Fifteen edits aside, see below

Editing an antibody Fv against bacterial ApaG

The target is the bacterial protein ApaG: MHTTDSQPSARPDTPPDIEVIAVPTFLAQHSDVTQNRFVFAYSITLHNRGHEAARLLERHWIITHADGQTEVVRGPGVVGEQPLLEPGASYTYSSGAVIPTPVGTMHGDYLFVRANGERFTVPIPSFTLSIPRVLH

The starting Fv, numbered sequentially along each chain: VH: EVQLQESGPSLVKPSQTLSLTCSVTGDSIASNFLSWIRKFPGNKLEYMGYILFDGITIYHPSLKSRISITRDTSKNQHYLQLSSVTTEDTATYYCANDELDYWGEGTLVTVSA VL: DIVLTQSPATLSVTPGDSVSLSCRASQSVDDFLHWYQQKSHESPRLLIKYATESVSGIPSRFSGSGSGTDFTLSINSVETEDFGMYFCQQDKRLPWTFGGGTKLEIK

Here is the predicted structure of the unmutated complex.
């Protein structure tokens, strides 16, 4: 175990009820290095390990470029959906990001609601967007 | 930019149904729970309810028996119906997007005999 | 219902003063607490979301702090355009509720 707790809130080390797994991929065929246009796909899997159903309402992304500039994306749903995650269920979607640097990071959170109307957030652990080092 | 505009009658008689329309325009129609909020005389704000992408509605419990929020996605319009109104329903009615950062101008509805 | 109690009800200040507006929740709302400004004959305007997050287009003199039950909106060096009503709002639990407001007025 190499990582200390790095979550932005004072949350305990208990695993979250909703697990978030992000897998990024560089899309060289859609990128233009001469124009500083670096395109990435990312696949997100959301797995409800809790005992209650929860519906995803909003996404919130913080995208940091290698030059330190940030972009904030906040909006309803994911890929035009607000999936309901029953206990034990998983939901996977893919989306894209375009950044002006060959390296960057993404992190953020999802807003969920339970059947009783209670809202909560699920942190998205930071992950790296990076070109393969062999491009140069 | 997103713009919201409420429309409907400004005067409604007791026991009737109040019907309002919220028209949404702009480069991005980002609202996935378009919300209805009302402001009573005396500056009291009340959150009435909202509608999700799939048409699921969530209502203020005290209004649940009288309220209906619906939409027509082909027209980018959302609708509020409040049945069996009384003079206590006199308020300025607003529609707003999911984060409540884009609000309509509001429309005053008076319930009077 | 979660009751949001705002104090003071009225705050009279001179432009250039720095002020703090209080919102107290009857039970924890975590950081699901948002601040709005409403001037006469205008719709509410979101100032601060999730207790502390800045909103694009809002002057940096507005800031928020707190979590759980006790929240503060701070205005550093009040300007003449800042006079009006200020509301807090929680969306942690249904029914979502607003505070009764604080009126910021010129002394």
């Amino acid at each position: 175990m190499h990582t200390t707790d790095s979550q932005p809130s004072a949350r305990p080390d208990t695993p979250p009820d909703i697990e978030v797994i992000a897998v990024p991929t560089f899309l060289a065929q859609h990128s233009d290095v001469t124009q500083n246009r670096f395109v990435f796909a990312y696949s997100i899997t959301l797995h409800n390990r809790g005992h209650e159903a929860a519906r995803l309402l909003e996404r919130h992304w913080i995208i940091t470029h290698a030059d330190g500039q940030t972009e904030v994306v906040r909006g309803p749903g994911v890929v035009g959906e607000q999936p309901l995650l029953e206990p034990g269920a998983s939901y996977t979607y893919s989306s894209g990001a375009v950044i002006p640097t060959p390296v960057g990071t993404m992190h953020g959170d999802y807003l969920f609601v339970r059947a009783n109307g209670e809202r909560f957030t699920v942190p998205i652990p930071s992950f790296t967007l990076s070109i393969p080092r062999v491009l140069h | 930019e997103v713009q919201l505009q409420e429309s409907g009658p400004s005067l409604v008689k007791p026991s009737q149904t109040l019907s309002l329309t919220c028209s949404v325009t702009g480069d991005s129609i980002a609202s996935n729970f378009l919300s209805w909020i009302r402001k009573f005389p005396g500056n009291k704000l009340e959150y009435m309810g909202y509608i999700l992408f799939d048409g699921i509605t969530i209502y203020h419990p005290s209004l649940k028996s009288r309220i209906s929020i619906t939409r027509d996605t082909s027209k980018n319009q959302h609708y509020l119906q409040l049945s069996s109104v009384t003079t206590e329903d006199t308020a300025t009615y607003y529609c707003a997007n999911d984060e409540l950062d884009y609000w309509g101008e509001g429309t005053l509805v008076t319930v009077s005999a | 219902d979660i009751v949001l109690t705002q104090s003071p009800a009225t705050l009279s200040v001179t432009p250039g003063d720095s002020v703090s507006l209080s919102c107290r929740a009857s039970q924890s709302v975590d950081d699901f607490l948002h601040w709005y400004q409403q001037k006469s004959h205008e719709s509410p305007r979101l100032l601060i979301k999730y207790a502390t997050e800045s909103v694009s287009g809002i002057p940096s003199r507005f800031s928020g702090s707190g979590s759980g039950t006790d929240f503060t909106l701070s205005i550093n060096s009040v300007e003449t355009e800042d006079f009006g009503m200020y509301f807090c709002q929680q969306d942690k639990r249904l029914p979502w509720t607003f505070g009764g407001g604080t009126k910021l007025e010129i002394k």

All structures and binding effects here are inferred by computation, and none has been observed experimentally.

The first candidate changes VH phenylalanine 53 to threonine and VL arginine 93 to isoleucine, and it is a poorer predicted binder than its parent, the starting design. VH Phe53, in CDR-H2, lies across the target's Pro76, Gly77, Gly80, Glu81 and Gln82. Threonine keeps the backbone hydrogen bond to Gln82 and adds another, but covers only that residue. In CDR-L3, isoleucine gives up arginine's salt bridge to the target's Glu118. Either loss could matter, and neither edit is kept.

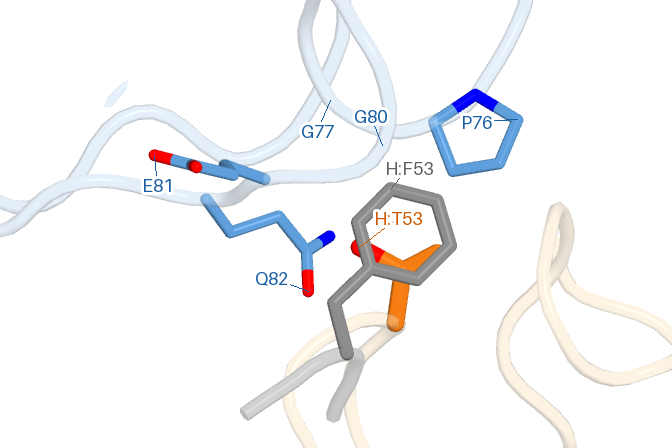
VH phenylalanine 53 to threonine beside target Pro76, Gly77 and Gly80 to Gln82, with the old side chain gray, the new one orange and the target blue. Only one of the repeated predictions is pictured each time, with dashes for its possible hydrogen bonds; the text follows the consensus of the predictions, so the two can differ.

Changing VH phenylalanine 33 and VL tryptophan 96 both to lysine gives a large predicted loss. In the parent, VH Phe33 in CDR-H1 rests on the target's Leu57 and Glu58, and VL Trp96 in CDR-L3 rests on its Arg119. The candidate cannot be placed reliably, so its contacts are unknown. Plausibly, flexible charged chains are poor substitutes for these rings, particularly beside a positive arginine.

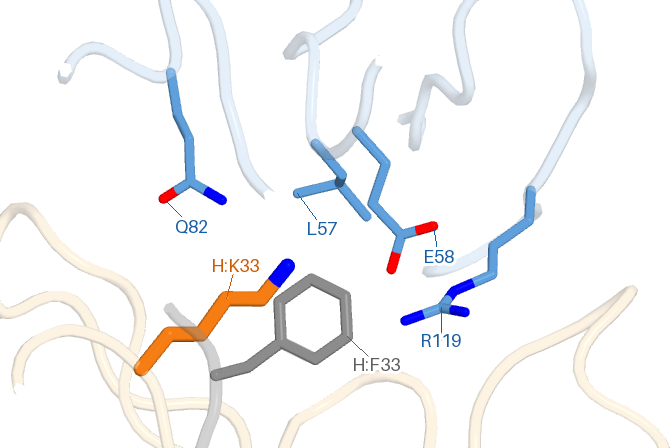
VH phenylalanine 33 to lysine, overlaid on the parent's pose near target Leu57, Glu58, Gln82 and Arg119.

Next come VH phenylalanine 33 to tyrosine, VH isoleucine 58 to methionine and VL arginine 93 to lysine, which together are predicted to boost binding. VH Tyr33 stays aromatic, now packing on the target's Pro76, and its hydroxyl allows a hydrogen bond to the target's Glu58. VH Met58 in CDR-H2 brushes target residues Arg114 to Gly117, where isoleucine made no lasting contact. VL Lys93 still lies against the target's Glu118 but lacks the salt bridge. The new hydrogen bond is an appealing explanation, though it is not tested alone. This candidate becomes the parent.

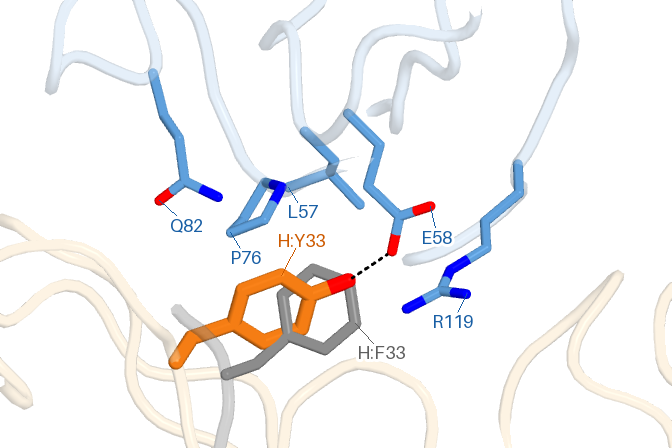
VH phenylalanine 33 to tyrosine among target Leu57, Glu58, Pro76, Gln82 and Arg119.

With VH leucine 52 to phenylalanine and VL phenylalanine 32 to aspartate, the candidate ranks far lower. VH Leu52 in CDR-H2 normally meets the target's Leu57 and Gln82, while VL Phe32 in CDR-L1 covers its Leu111, Arg119, Phe120 and Thr121. No dependable pose emerges. The new ring may fit badly where leucine sat, and aspartate would put a charge against a partly greasy patch.

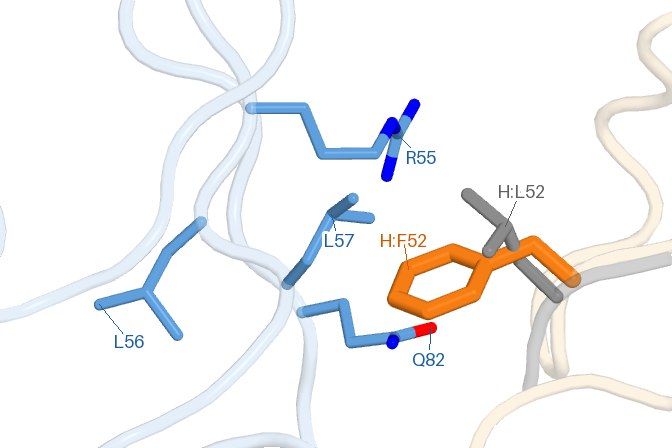
VH leucine 52 to phenylalanine, superposed on the parent's pose by target Arg55, Leu56, Leu57 and Gln82.

VL tryptophan 96 to phenylalanine, on its own, makes a better predicted binder and is carried forward. Both rings pack on the target's Arg119, and VL Lys93 actually loses its packing on the target's Glu118, so the contacts do not explain the gain. Perhaps a less bulky residue is easier to accommodate here.

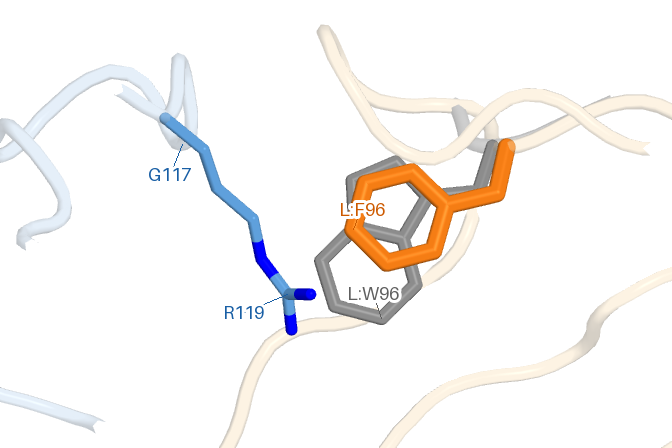
VL tryptophan 96 to phenylalanine next to target Gly117 and Arg119.

The combination of VH phenylalanine 53 to tyrosine, VH aspartate 98 to glutamate and VL tyrosine 50 to serine is predicted to diminish binding sharply. VH Tyr53 hydrogen bonds to the target backbone at Gly80 and Glu81, but leaves Pro76 and Gly77 and loses the backbone bond to Gln82. In CDR-H3, VH Glu98 drops aspartate's packing on the target's Pro76 while remaining near the like-charged Glu58. In CDR-L2, serine is too short to replace the ring of VL Tyr50 against the target's Arg74. The new polar bonds apparently cannot make up for the lost contacts.

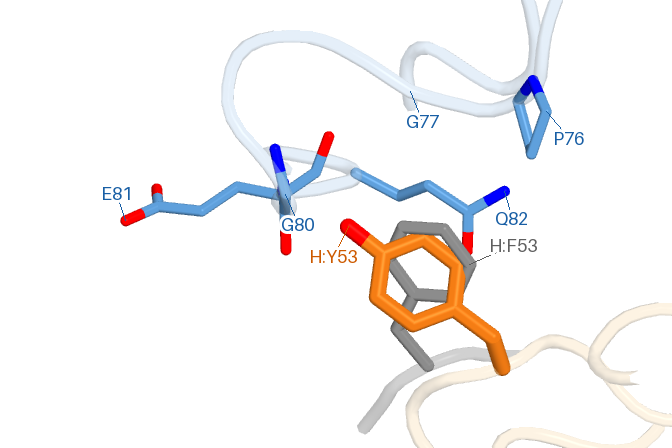
VH phenylalanine 53 to tyrosine along target Pro76, Gly77, Gly80, Glu81 and Gln82.

Another candidate takes VH phenylalanine 53 to tyrosine, VH aspartate 98 to lysine and VL phenylalanine 96 to glutamine, and it ranks below the parent. VH Tyr53 again misses the target's Pro76 and Gly77. VH Lys98 removes the like-charge pairing with the target's Glu58, but finds no steady partner and gives up Pro76. VL Gln96 only grazes the target's Arg119, while VL Lys93 settles back onto Glu118. Uncovering the target's proline may be a cost shared with the previous candidate.

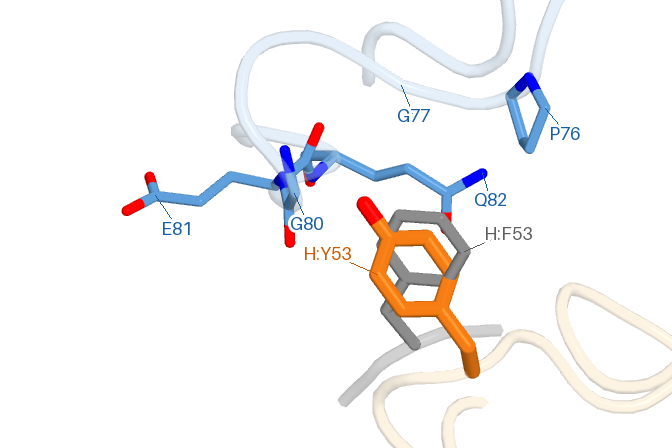
VH phenylalanine 53 to tyrosine, shown with target Pro76, Gly77 and Gly80 to Gln82.

VH leucine 52 to serine with VL phenylalanine 32 to glutamate brings a large predicted loss, and the pose is too uncertain to read. Serine would leave little to pack on the target's Arg55 and Leu57. Glutamate might seem a natural partner for the target's Arg119, but the ring it replaces also covers Leu111 and Phe120, which offer a carboxylate little.

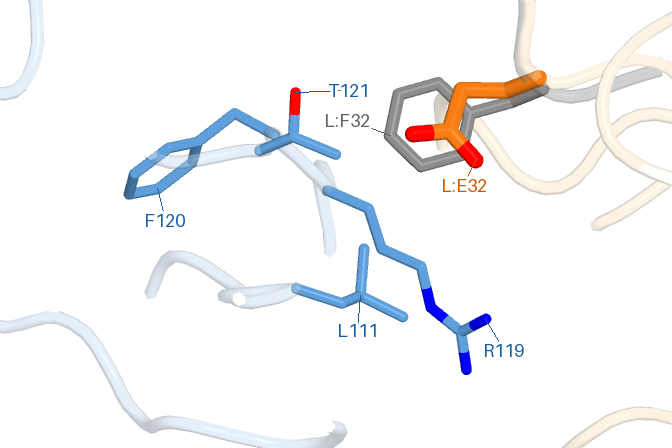
VL phenylalanine 32 to glutamate, placed on the parent's pose against target Leu111, Arg119, Phe120 and Thr121.

Pairing VH serine 31 to asparagine with VL phenylalanine 96 to glutamine yields a predicted gain, and this is the new parent. VH Asn31 in CDR-H1 lightly touches the target's Gly80 as well as the Pro76 that serine reached. VL Gln96 has only a glancing contact with the target's Arg119, and VL Lys93 regains its packing on Glu118. These small shifts do not clearly account for the result, but they suggest that VL position 96 can do without a ring.

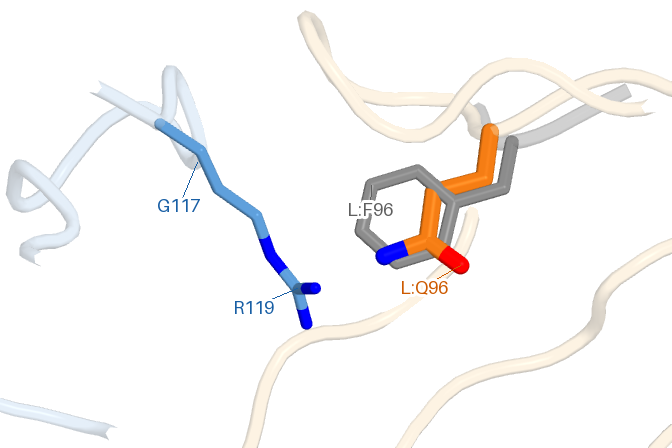
VL phenylalanine 96 to glutamine near target Gly117 and Arg119.

VH tyrosine 50 to histidine plus VL phenylalanine 32 to methionine makes a poorer predicted binder. VH Tyr50 skims the target's Leu57, Val113 and Arg119, whereas histidine reaches only Arg119. VL Met32 keeps the target's Leu111, Arg119 and Phe120 but loses Thr121. VL Tyr50 gains a hydrogen bond to the target's Glu58, which does not rescue the candidate. Methionine's hydrophobicity seems to preserve much of the fit, though a flat ring may cover this patch better.

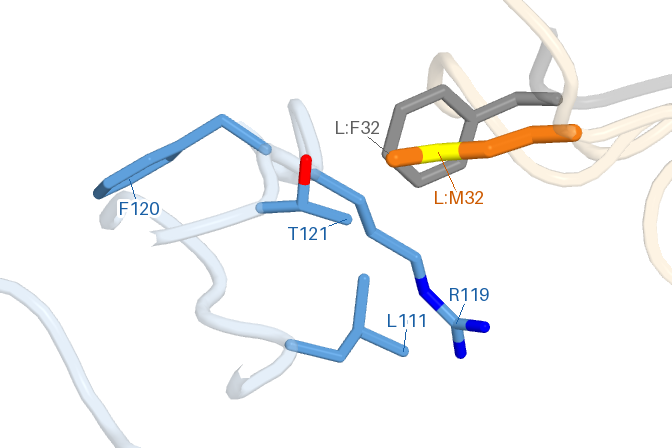
VL phenylalanine 32 to methionine facing target Leu111, Arg119, Phe120 and Thr121.

Changing VL leucine 94 to tryptophan and VL glutamine 96 to phenylalanine is predicted to diminish binding. In CDR-L3, the bulky VL Trp94 packs only on the target's Gly117, just as leucine does. VL Phe96 restores packing on the target's Arg119, but VL Asp91 loses its own packing there, and VL Phe32 comes off the target's Thr121. The added bulk may be nudging its neighbors out of position.

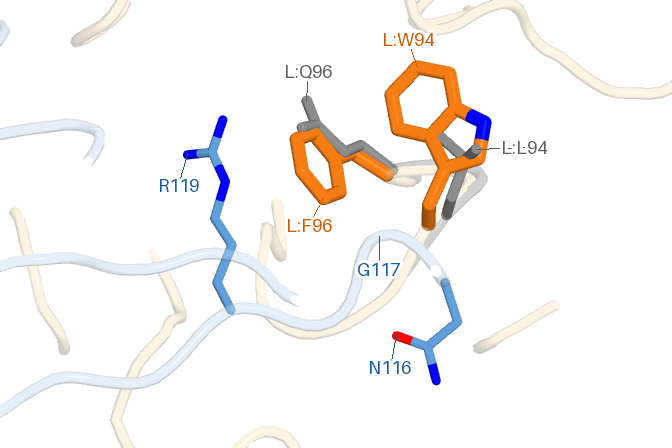
VL leucine 94 to tryptophan and glutamine 96 to phenylalanine by target Asn116, Gly117 and Arg119, with the parent overlaid on the new pose.

VH asparagine 32 to aspartate, VL aspartate 30 to glutamate and VL glutamine 96 to phenylalanine leave predicted binding essentially unchanged, so the parent stays. VH residue 32 just brushes the target's Pro76 either way, and VL residue 30 has no stable contact. VL Phe96 again packs on the target's Arg119 as VL Asp91 stops doing so, possibly an even trade. That casts suspicion on VL Trp94 in the previous candidate, and cautions against crediting VL Gln96 alone for the earlier gain.

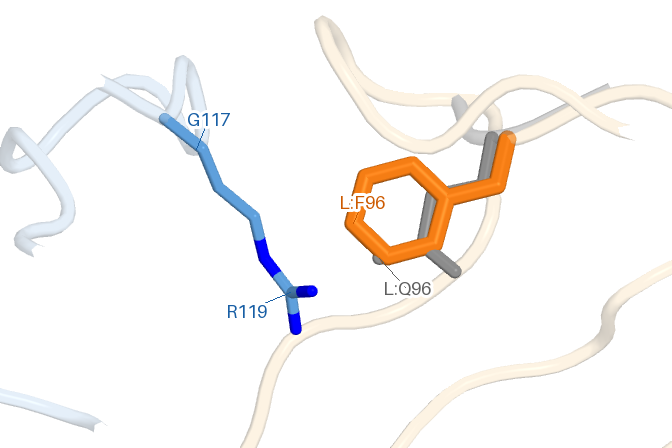
VL glutamine 96 to phenylalanine beside target Gly117 and Arg119.

A candidate with VH asparagine 31 to leucine, VH leucine 52 to threonine and VL glutamate 53 to lysine ranks far lower. It has no trustworthy pose, so only the parent offers clues. VL Glu53 in CDR-L2 forms a salt bridge with the target's Arg74, which lysine would turn into repulsion. Threonine is shorter than VH Leu52 and may fall short of the target's Arg55, Leu57 and Gln82. VH position 31 has only light contacts to lose.

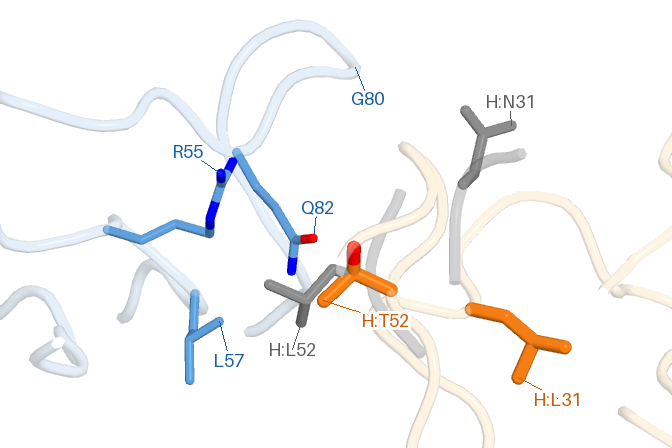
VH leucine 52 to threonine and asparagine 31 to leucine, with target Arg55, Leu57, Gly80 and Gln82.

VH tyrosine 33 to phenylalanine, VH leucine 52 to aspartate and VL tyrosine 50 to phenylalanine produce a much poorer predicted binder. VH Phe33 loses the hydrogen bond to the target's Glu58 and the packing on Pro76. VH Asp52 makes no steady contact, even with the target's Arg55 available, and neighboring VH Phe53 slips off the target's Pro76, Gly77 and Gly80. VL Phe50 still packs on the target's Arg74, and VH Asp98 gains a salt bridge to its Arg119. The damage therefore seems to lie in the loosened VH packing.

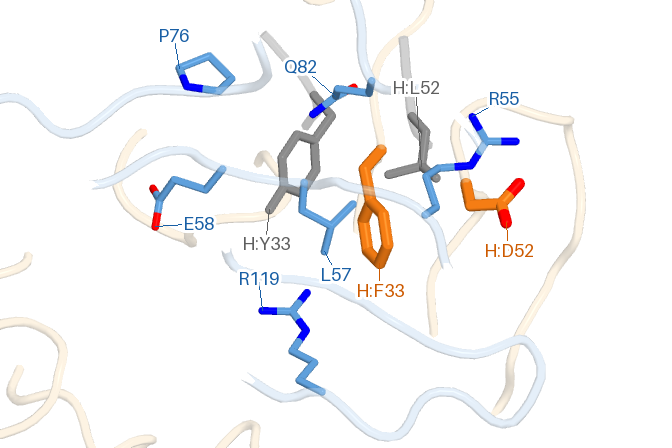
VH tyrosine 33 to phenylalanine and leucine 52 to aspartate amid target Arg55, Leu57, Glu58, Pro76, Gln82 and Arg119.

Combining VH leucine 52 to threonine, VL phenylalanine 32 to threonine and VL lysine 49 to methionine results in a large predicted loss. Replacing framework residue VL Lys49 should remove a positive charge near the target's Arg74, but the threonines shrink well-packed hydrophobic side chains on both chains. With no reliable placement, any benefit from the methionine stays hidden.

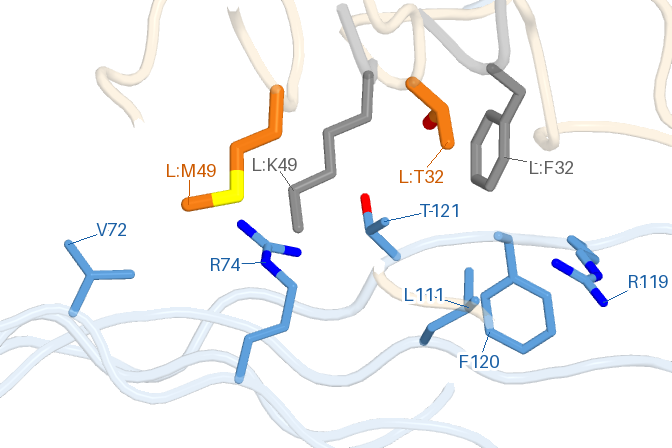
VL phenylalanine 32 to threonine and lysine 49 to methionine, with target Val72, Arg74, Leu111, Arg119, Phe120 and Thr121.

The best design carries VH Asn31, Tyr33 and Met58 with VL Lys93 and Gln96. It is a far better predicted binder than the start, with a confidently modelled interface: VH: EVQLQESGPSLVKPSQTLSLTCSVTGDSIANNYLSWIRKFPGNKLEYMGYILFDGITMYHPSLKSRISITRDTSKNQHYLQLSSVTTEDTATYYCANDELDYWGEGTLVTVSA VL: DIVLTQSPATLSVTPGDSVSLSCRASQSVDDFLHWYQQKSHESPRLLIKYATESVSGIPSRFSGSGSGTDFTLSINSVETEDFGMYFCQQDKKLPQTFGGGTKLEIK

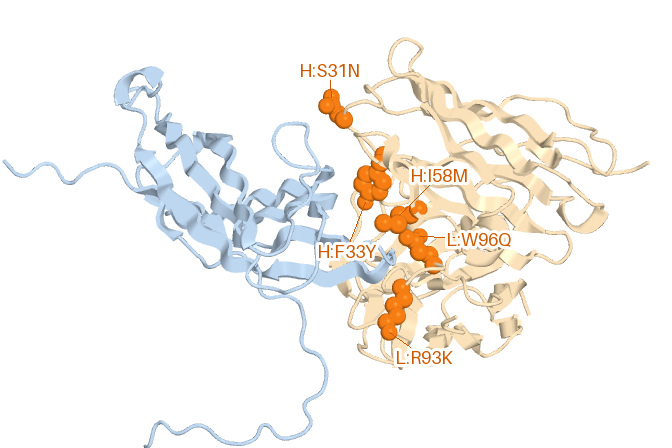
The final complex, with the target pale blue, the binder pale orange and side chains that differ from the start as orange spheres.

For ApaG, the predictions favor close packing on two patches. On the first, they favor leucine at VH 52 against the target's Arg55, Leu57 and Gln82, phenylalanine at VH 53 across Pro76 and the adjoining loop, and tyrosine at VH 33 to hydrogen bond with Glu58. On the second, they favor phenylalanine at VL 32 over the target's Leu111 and Arg119 to Thr121, leucine at VL 94 against Gly117, and something smaller than tryptophan, such as glutamine or phenylalanine, at VL 96.

Around these, the favored design keeps a ring at VL 50 on the target's Arg74, and salt bridges from VH Asp54 to target Arg55, VL Glu53 to Arg74, VL Asp91 to Arg119 and VL Lys92 to Glu118. The predictions argue against trading packed side chains for small or charged ones, even near an opposite charge. Every candidate replacing VH Leu52, VH Phe53 or VL Phe32 ranks lower, although each also carries other edits, so the individual costs remain uncertain.